# Fitting a nanobody to a helical face of a Clostridium EAL domain-containing protein

How do you cover exposed leucine and isoleucine side chains when acids and lysines sit right beside them? Burying hydrocarbon is favorable, but taking water away from an unpaired charge is costly. A nanobody faced that problem on this EAL domain-containing protein from Clostridium. All structures and binding effects here were predicted by computer, and none was measured at the bench.

Target: MGEVQLQQLLNKDNKVQLYTLDFPENILNLDRKNEFGISLMSLDEDVRNELEPNSPSYLERISCLKDVHDSGFKTFINLEINPKIKLESAALSKLLKIVSFVDKILIKKSSFDINDIIFNYYYDAIVDYCNKNYIKYSILD

Starting nanobody: QVQLQESGGGLVQPGGSLRLSCAASGSGSGIFRMGWYRQPPGKQREWVATILGGDVTQYADSVKGRFAISRDNAKNTVYLQMNDLKPEDTAVYYCNAFKFARRSWGQGTQVTVSS

Predicted complex (target, then binder):
Amino acid sequence: MGEVQLQQLLNKDNKVQLYTLDFPENILNLDRKNEFGISLMSLDEDVRNELEPNSPSYLERISCLKDVHDSGFKTFINLEINPKIKLESAALSKLLKIVSFVDKILIKKSSFDINDIIFNYYYDAIVDYCNKNYIKYSILD
Amino acid sequence: QVQLQESGGGLVQPGGSLRLSCAASGSGSGIFRMGWYRQPPGKQREWVATILGGDVTQYADSVKGRFAISRDNAKNTVYLQMNDLKPEDTAVYYCNAFKFARRSWGQGTQVTVSS
């Protein structure tokens, strides 16, 4: 299971997205030019159980990514803004703080079928945080 | 391999307080995720609290508002402050560390809440 998901992600510019906690034994032998990432929508486990049943908990994903970061790999977050999630300003700040070790945040716009005011609110807050913390960011369409 | 040593358990009356400590050693100082579990008499081990980094915490509903998890990264030590203790909090409390899909457990410390 873990081997298949890691290989499915290696086909683009040495970027790998972690979908499982079951690390292949050889992950630490990879060239350090490989970059690793996780997807997050919030830190709320009720949200994860509703929208991503059978997936690793958000804190487990972050913990695994931190281990990868501390092993010398570059890391990133796919931050998926879902209109069904009410992510309050304080909760967004908490999420951004705990993942501030990453090199880049990728903000997913195309999963977002509501007016641009809501998206721009979250986007502006994320961008401001990234600028203050020297974290690269971009929008994924 | 991470080694975990709990301390601070004991006998306490209902409404009392205890502070558990868990010292980590072995695989360096960089343990990002730590937590507490407990095993009540005759029951399965259950999750109590988790701390990620220095300040991101989560709690089981049964202990919210009464228990507080914290850590001192310089001492590689995690704490569980337990207030307003109830008889149902009686259990062996286990410290846990998670790194690279490996879980490490302490040997446990007994907490008994009895009048």

Numbering is sequential along each chain and follows no antibody scheme. Each mutant was compared with the template, meaning the best design up to that point.

## The CDR3 loop

Ala101Gly with Arg103Val came out ahead in the prediction and became the template. Ala101 had rested on target Phe23, whereas glycine only grazed target Leu21 and Asp67. Valine gave up Arg103's salt bridge to target Glu60, and binder Phe100 shifted from target Leu28 to Ile27. These contacts did not readily explain the gain, and neither mutation was tested alone.

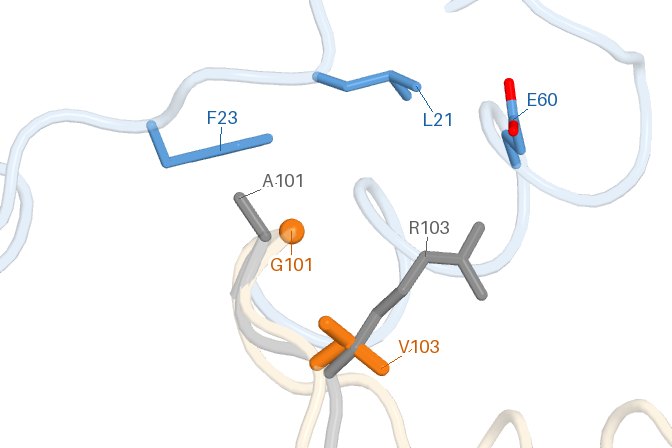
Ala101Gly and Arg103Val near target Leu21, Phe23 and Glu60, with old side chains gray, new ones orange and target residues blue. Here and below, any dashes link polar atoms that lie close in one sampled model; the text goes by what most predictions agree on, which may be fewer bonds.

## The loops around the target's Leu59–Asp67 helix

Phe32Val in CDR1 was predicted to bind far worse. The phenyl ring had lain across target Ile62, Ser63, Lys66 and Ile98, bridging two helices. The mutant could not be placed reliably, perhaps because valine was too short to span them.

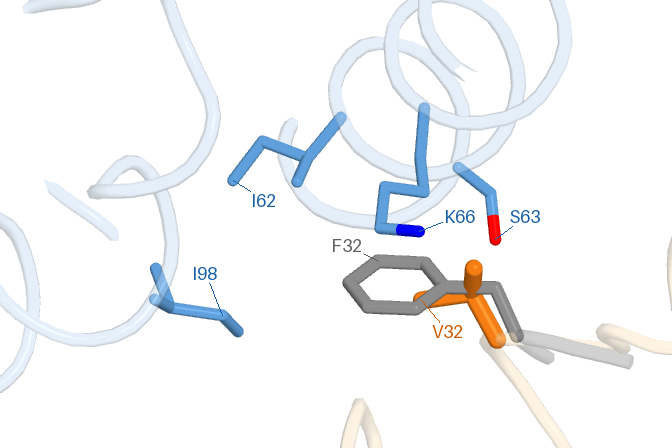
Phe32Val with target Ile62, Ser63, Lys66 and Ile98.

Phe32Gln also brought a large predicted loss, with no dependable pose. Glutamine reaches farther than valine, but its flexible, polar side chain probably replaced the ring's nonpolar surface poorly.

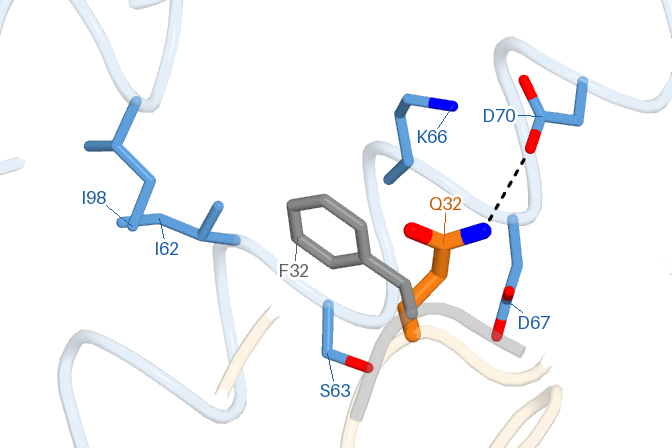
Phe32Gln with target Ile62, Ser63, Lys66, Asp67, Asp70 and Ile98.

Leu52Ile in CDR2 was a poorer predicted binder. Leucine had nestled against target Leu59, Ile62, Ser63 and Ile98, while its isomer left the binding geometry uncertain. Both are similarly hydrophobic, so branching closer to the backbone may have spoiled the fit.

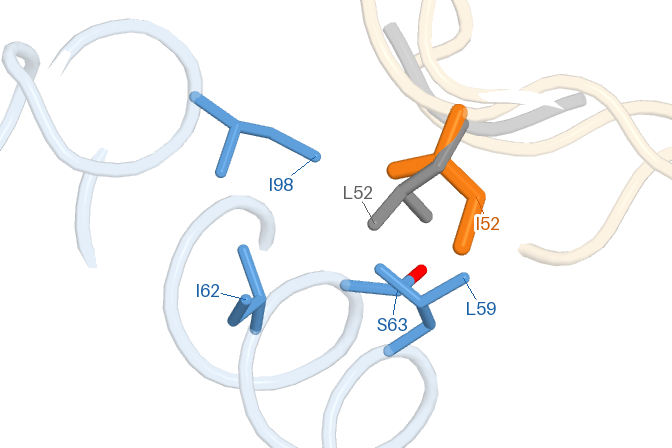
Leu52Ile with target Leu59, Ile62, Ser63 and Ile98.

Arg102Ala in CDR3 left predicted binding about level, and the template kept arginine. Its salt bridge to target Glu25 vanished, and alanine found no lasting partner. That ion pair may have done little more than repay the cost of shedding water.

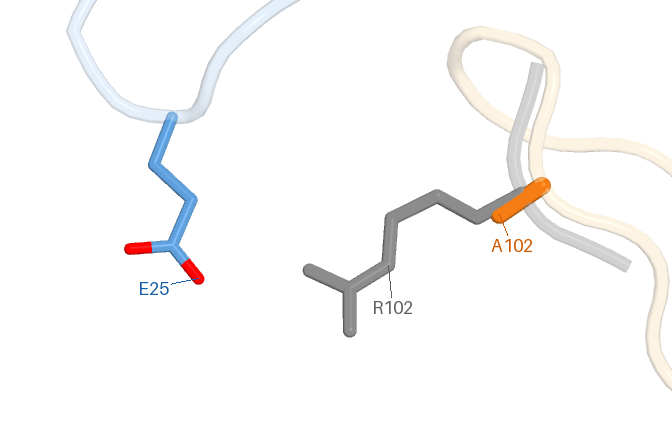
Arg102Ala with target Glu25.

Phe32Arg was expected to be a much weaker binder, and no trustworthy complex emerged. In the ring's place, arginine would have put a positive charge beside target Lys66 and the hydrophobic Ile62 and Ile98, a likely mismatch.

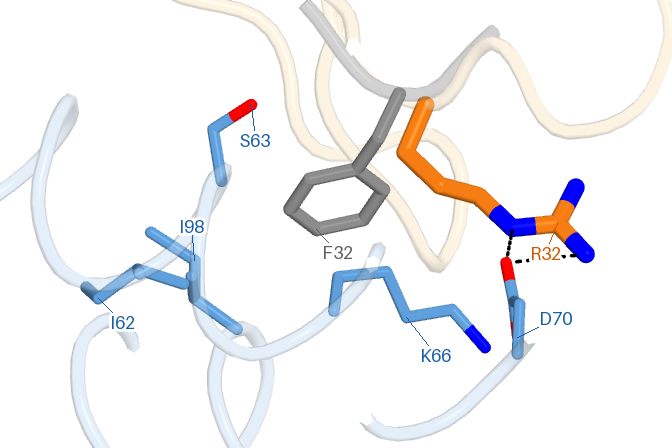
Phe32Arg with target Ile62, Ser63, Lys66, Asp70 and Ile98.

Arg33Asn in CDR1 gave a predicted gain and was carried forward. In the template, arginine had leaned on target Glu60 and Ser63; asparagine touched Ser63 and hydrogen-bonded to it. Binder Phe98 also settled against target Glu60, Ser63 and Cys64, possibly because its smaller neighbor made room. These changes apparently outweighed losing binder Lys99's salt bridge to target Asp67, along with the packing of binder Leu52 and Phe100 against target Ile62 and Val68, respectively.

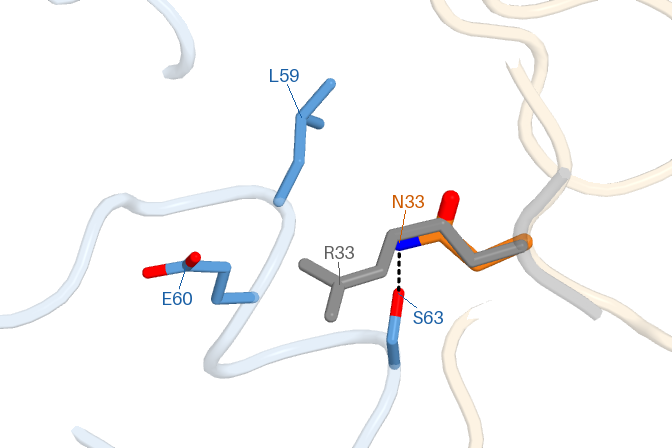
Arg33Asn with target Leu59, Glu60 and Ser63.

Phe32Gln, repeated on this template, again came out far behind in the prediction. The ring's contacts gave way to an unresolved pose, so having Asn33 next door did not rescue it.

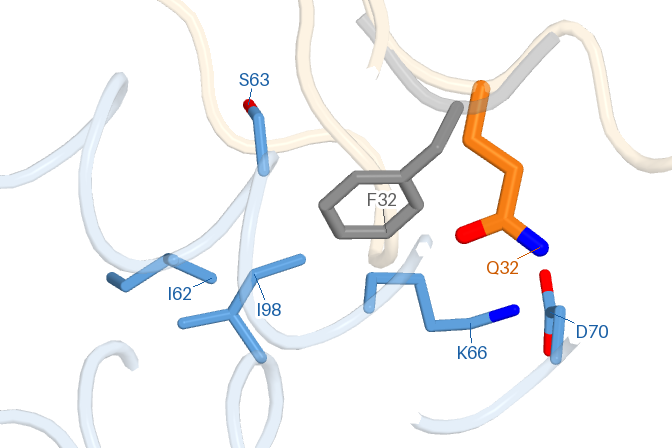
Phe32Gln laid onto the earlier design's pose, with target Ile62, Ser63, Lys66, Asp70 and Ile98.

## CDR2 and the target's Lys94–Ile98 helix

Val56Phe was predicted to bind far better and joined the template. Valine had touched target Lys94 and Ile98. Phenylalanine kept both and extended to target Leu43 and Leu59, suggesting that the ring covered hydrophobic surface beyond valine's reach.

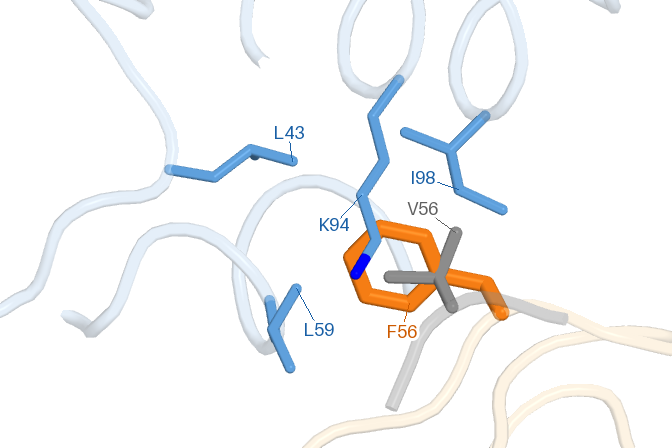
Val56Phe with target Leu43, Leu59, Lys94 and Ile98.

## Around target Asp67 and Glu60

Ile31Val in CDR1 with Lys99Leu in CDR3 made no appreciable predicted difference, and neither was kept. Position 31 had no persistent target contact with either side chain. Leu99 sat against target Asp67, which lysine had only brushed, but hydrocarbon beside a carboxylate probably offered little.

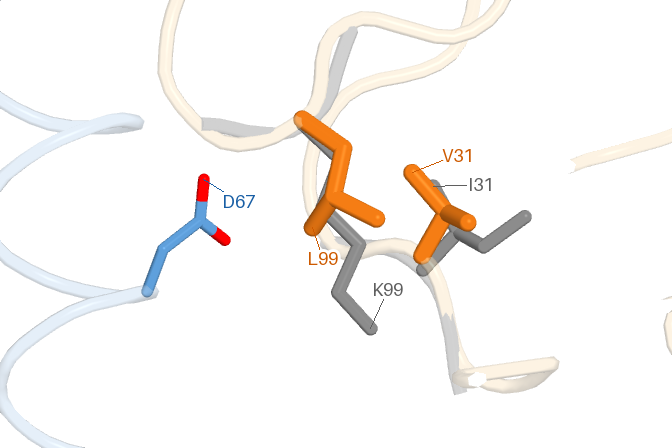
Lys99Leu and Ile31Val with target Asp67.

Asn33Met alone roughly tied with the template in the prediction and was not adopted. Methionine traded the hydrogen bond to target Ser63 for broader packing across Leu59, Glu60 and Ser63, while binder Phe100 regained target Val68. The exchange seemed about even.

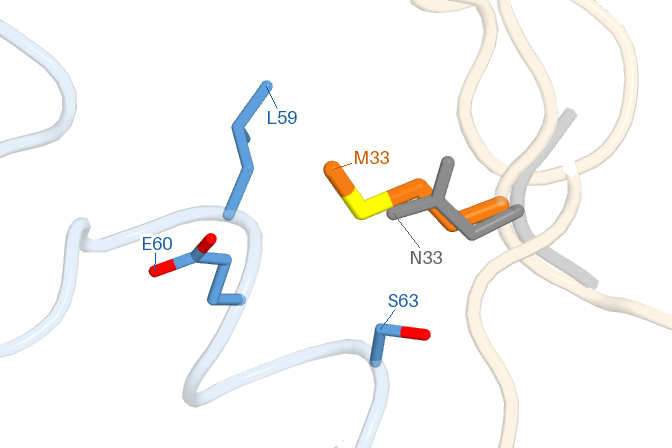
Asn33Met with target Leu59, Glu60 and Ser63.

Asn33Met combined with Gln58Val and Val103His made a better predicted binder, which became the template. Methionine lay along the same residues, and Val58 in CDR2 touched target Leu59 as glutamine had. His103 hydrogen-bonded to target Glu60, where valine had lacked a partner. Since methionine alone had been neutral, that bond was a plausible contributor, but its effect could not be separated from Val58 or from cooperation among the mutations.

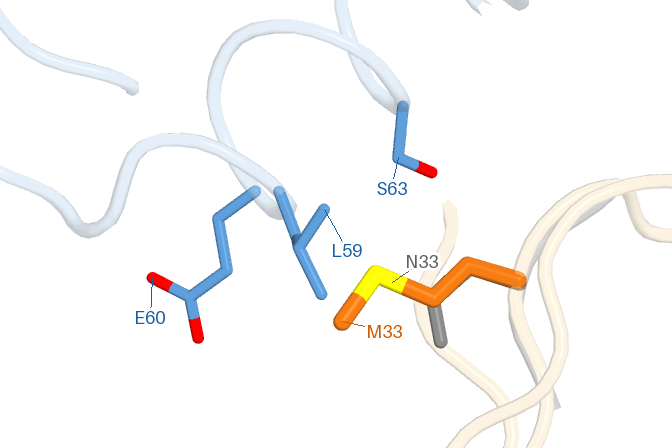
Asn33Met in the combined mutant, with target Leu59, Glu60 and Ser63.

## The rings beside target Ile98

Phe32Tyr was predicted to bind about equally well, so phenylalanine stayed. Tyrosine held on to target Ser63 and Lys66 but lost Ile98. Its tolerance, unlike that of valine, glutamine or arginine, pointed to the flat ring as the useful feature.

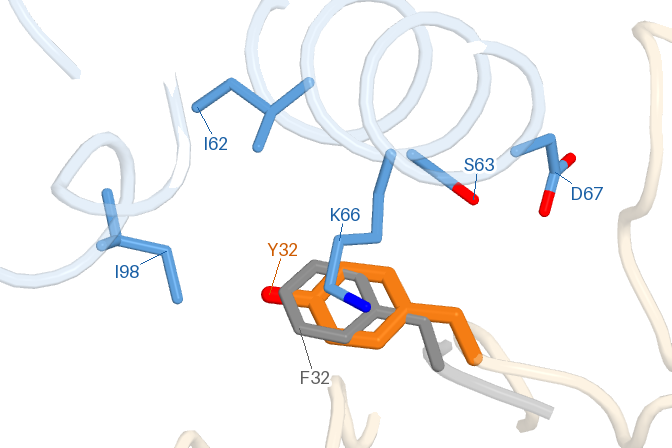
Phe32Tyr with target Ile62, Ser63, Lys66, Asp67 and Ile98.

Phe56Tyr likewise left the prediction essentially unchanged and was not retained. The ring still covered target Leu43, Leu59 and Lys94, although it left Ile98 and binder Val58 slipped off target Leu59. The hydroxyl brought no evident benefit.

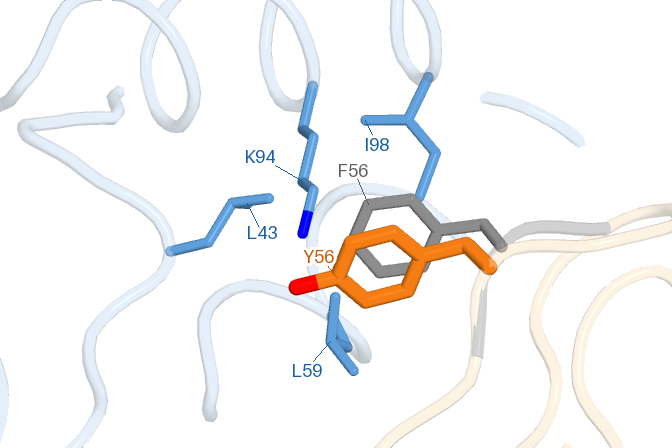
Phe56Tyr with target Leu43, Leu59, Lys94 and Ile98.

Phe32Leu produced a predicted loss. Leucine kept target Ser63 and Lys66 and exchanged Ile98 for Ile62. Binder Lys99 recovered its salt bridge to target Asp67, while binder Leu52 lost target Leu59. The penalty was milder than with valine, glutamine or arginine, suggesting that a larger aliphatic group could partly substitute for the ring.

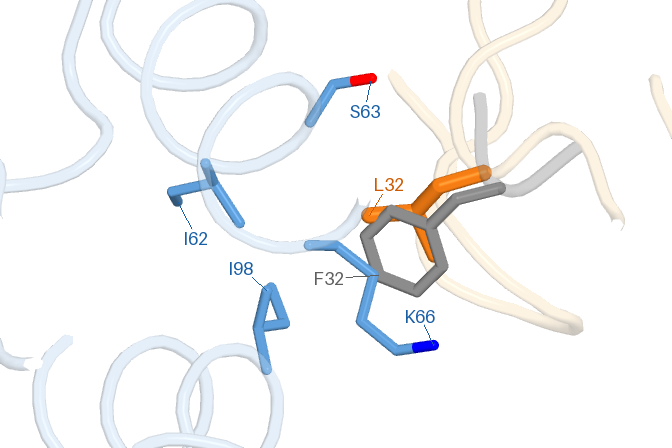
Phe32Leu with target Ile62, Ser63, Lys66 and Ile98.

## The whole interface

The best design carried Arg33Met, Val56Phe, Gln58Val, Ala101Gly and Arg103His. It was expected to be a much stronger binder than the starting nanobody, and its interface was modelled with confidence.

Final nanobody: QVQLQESGGGLVQPGGSLRLSCAASGSGSGIFMMGWYRQPPGKQREWVATILGGDFTVYADSVKGRFAISRDNAKNTVYLQMNDLKPEDTAVYYCNAFKFGRHSWGQGTQVTVSS

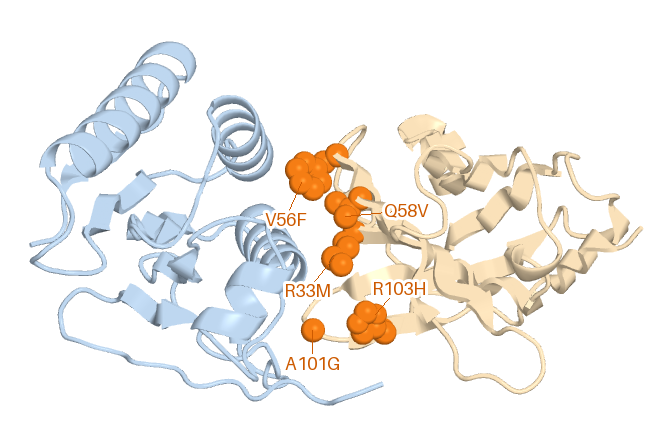
The final complex, with the target pale blue, the binder pale orange and side chains that differ from the start as orange spheres.

The predictions favored aromatic rings at binder positions 32 and 56, with phenylalanine and tyrosine about equal, and leucine at 52 against target Leu59 and Ile98. At 33 they favored an uncharged residue: asparagine beat arginine, and methionine matched asparagine. Val58 and His103, the partner of target Glu60, were supported only in combination, as was Gly101. In CDR3, Phe98 covered target Leu21, Glu60, Ser63 and Cys64, while Phe100 met target Phe23, Leu28 and Asp67, adding a backbone hydrogen bond to the last. Neither ring was tested by mutation.

The models argued against nonaromatic residues at 32, isoleucine at 52 and a side chain as small as valine at 56. Individual salt bridges appeared dispensable, and the largest predicted gain came from extending a ring over the target's hydrophobic patch.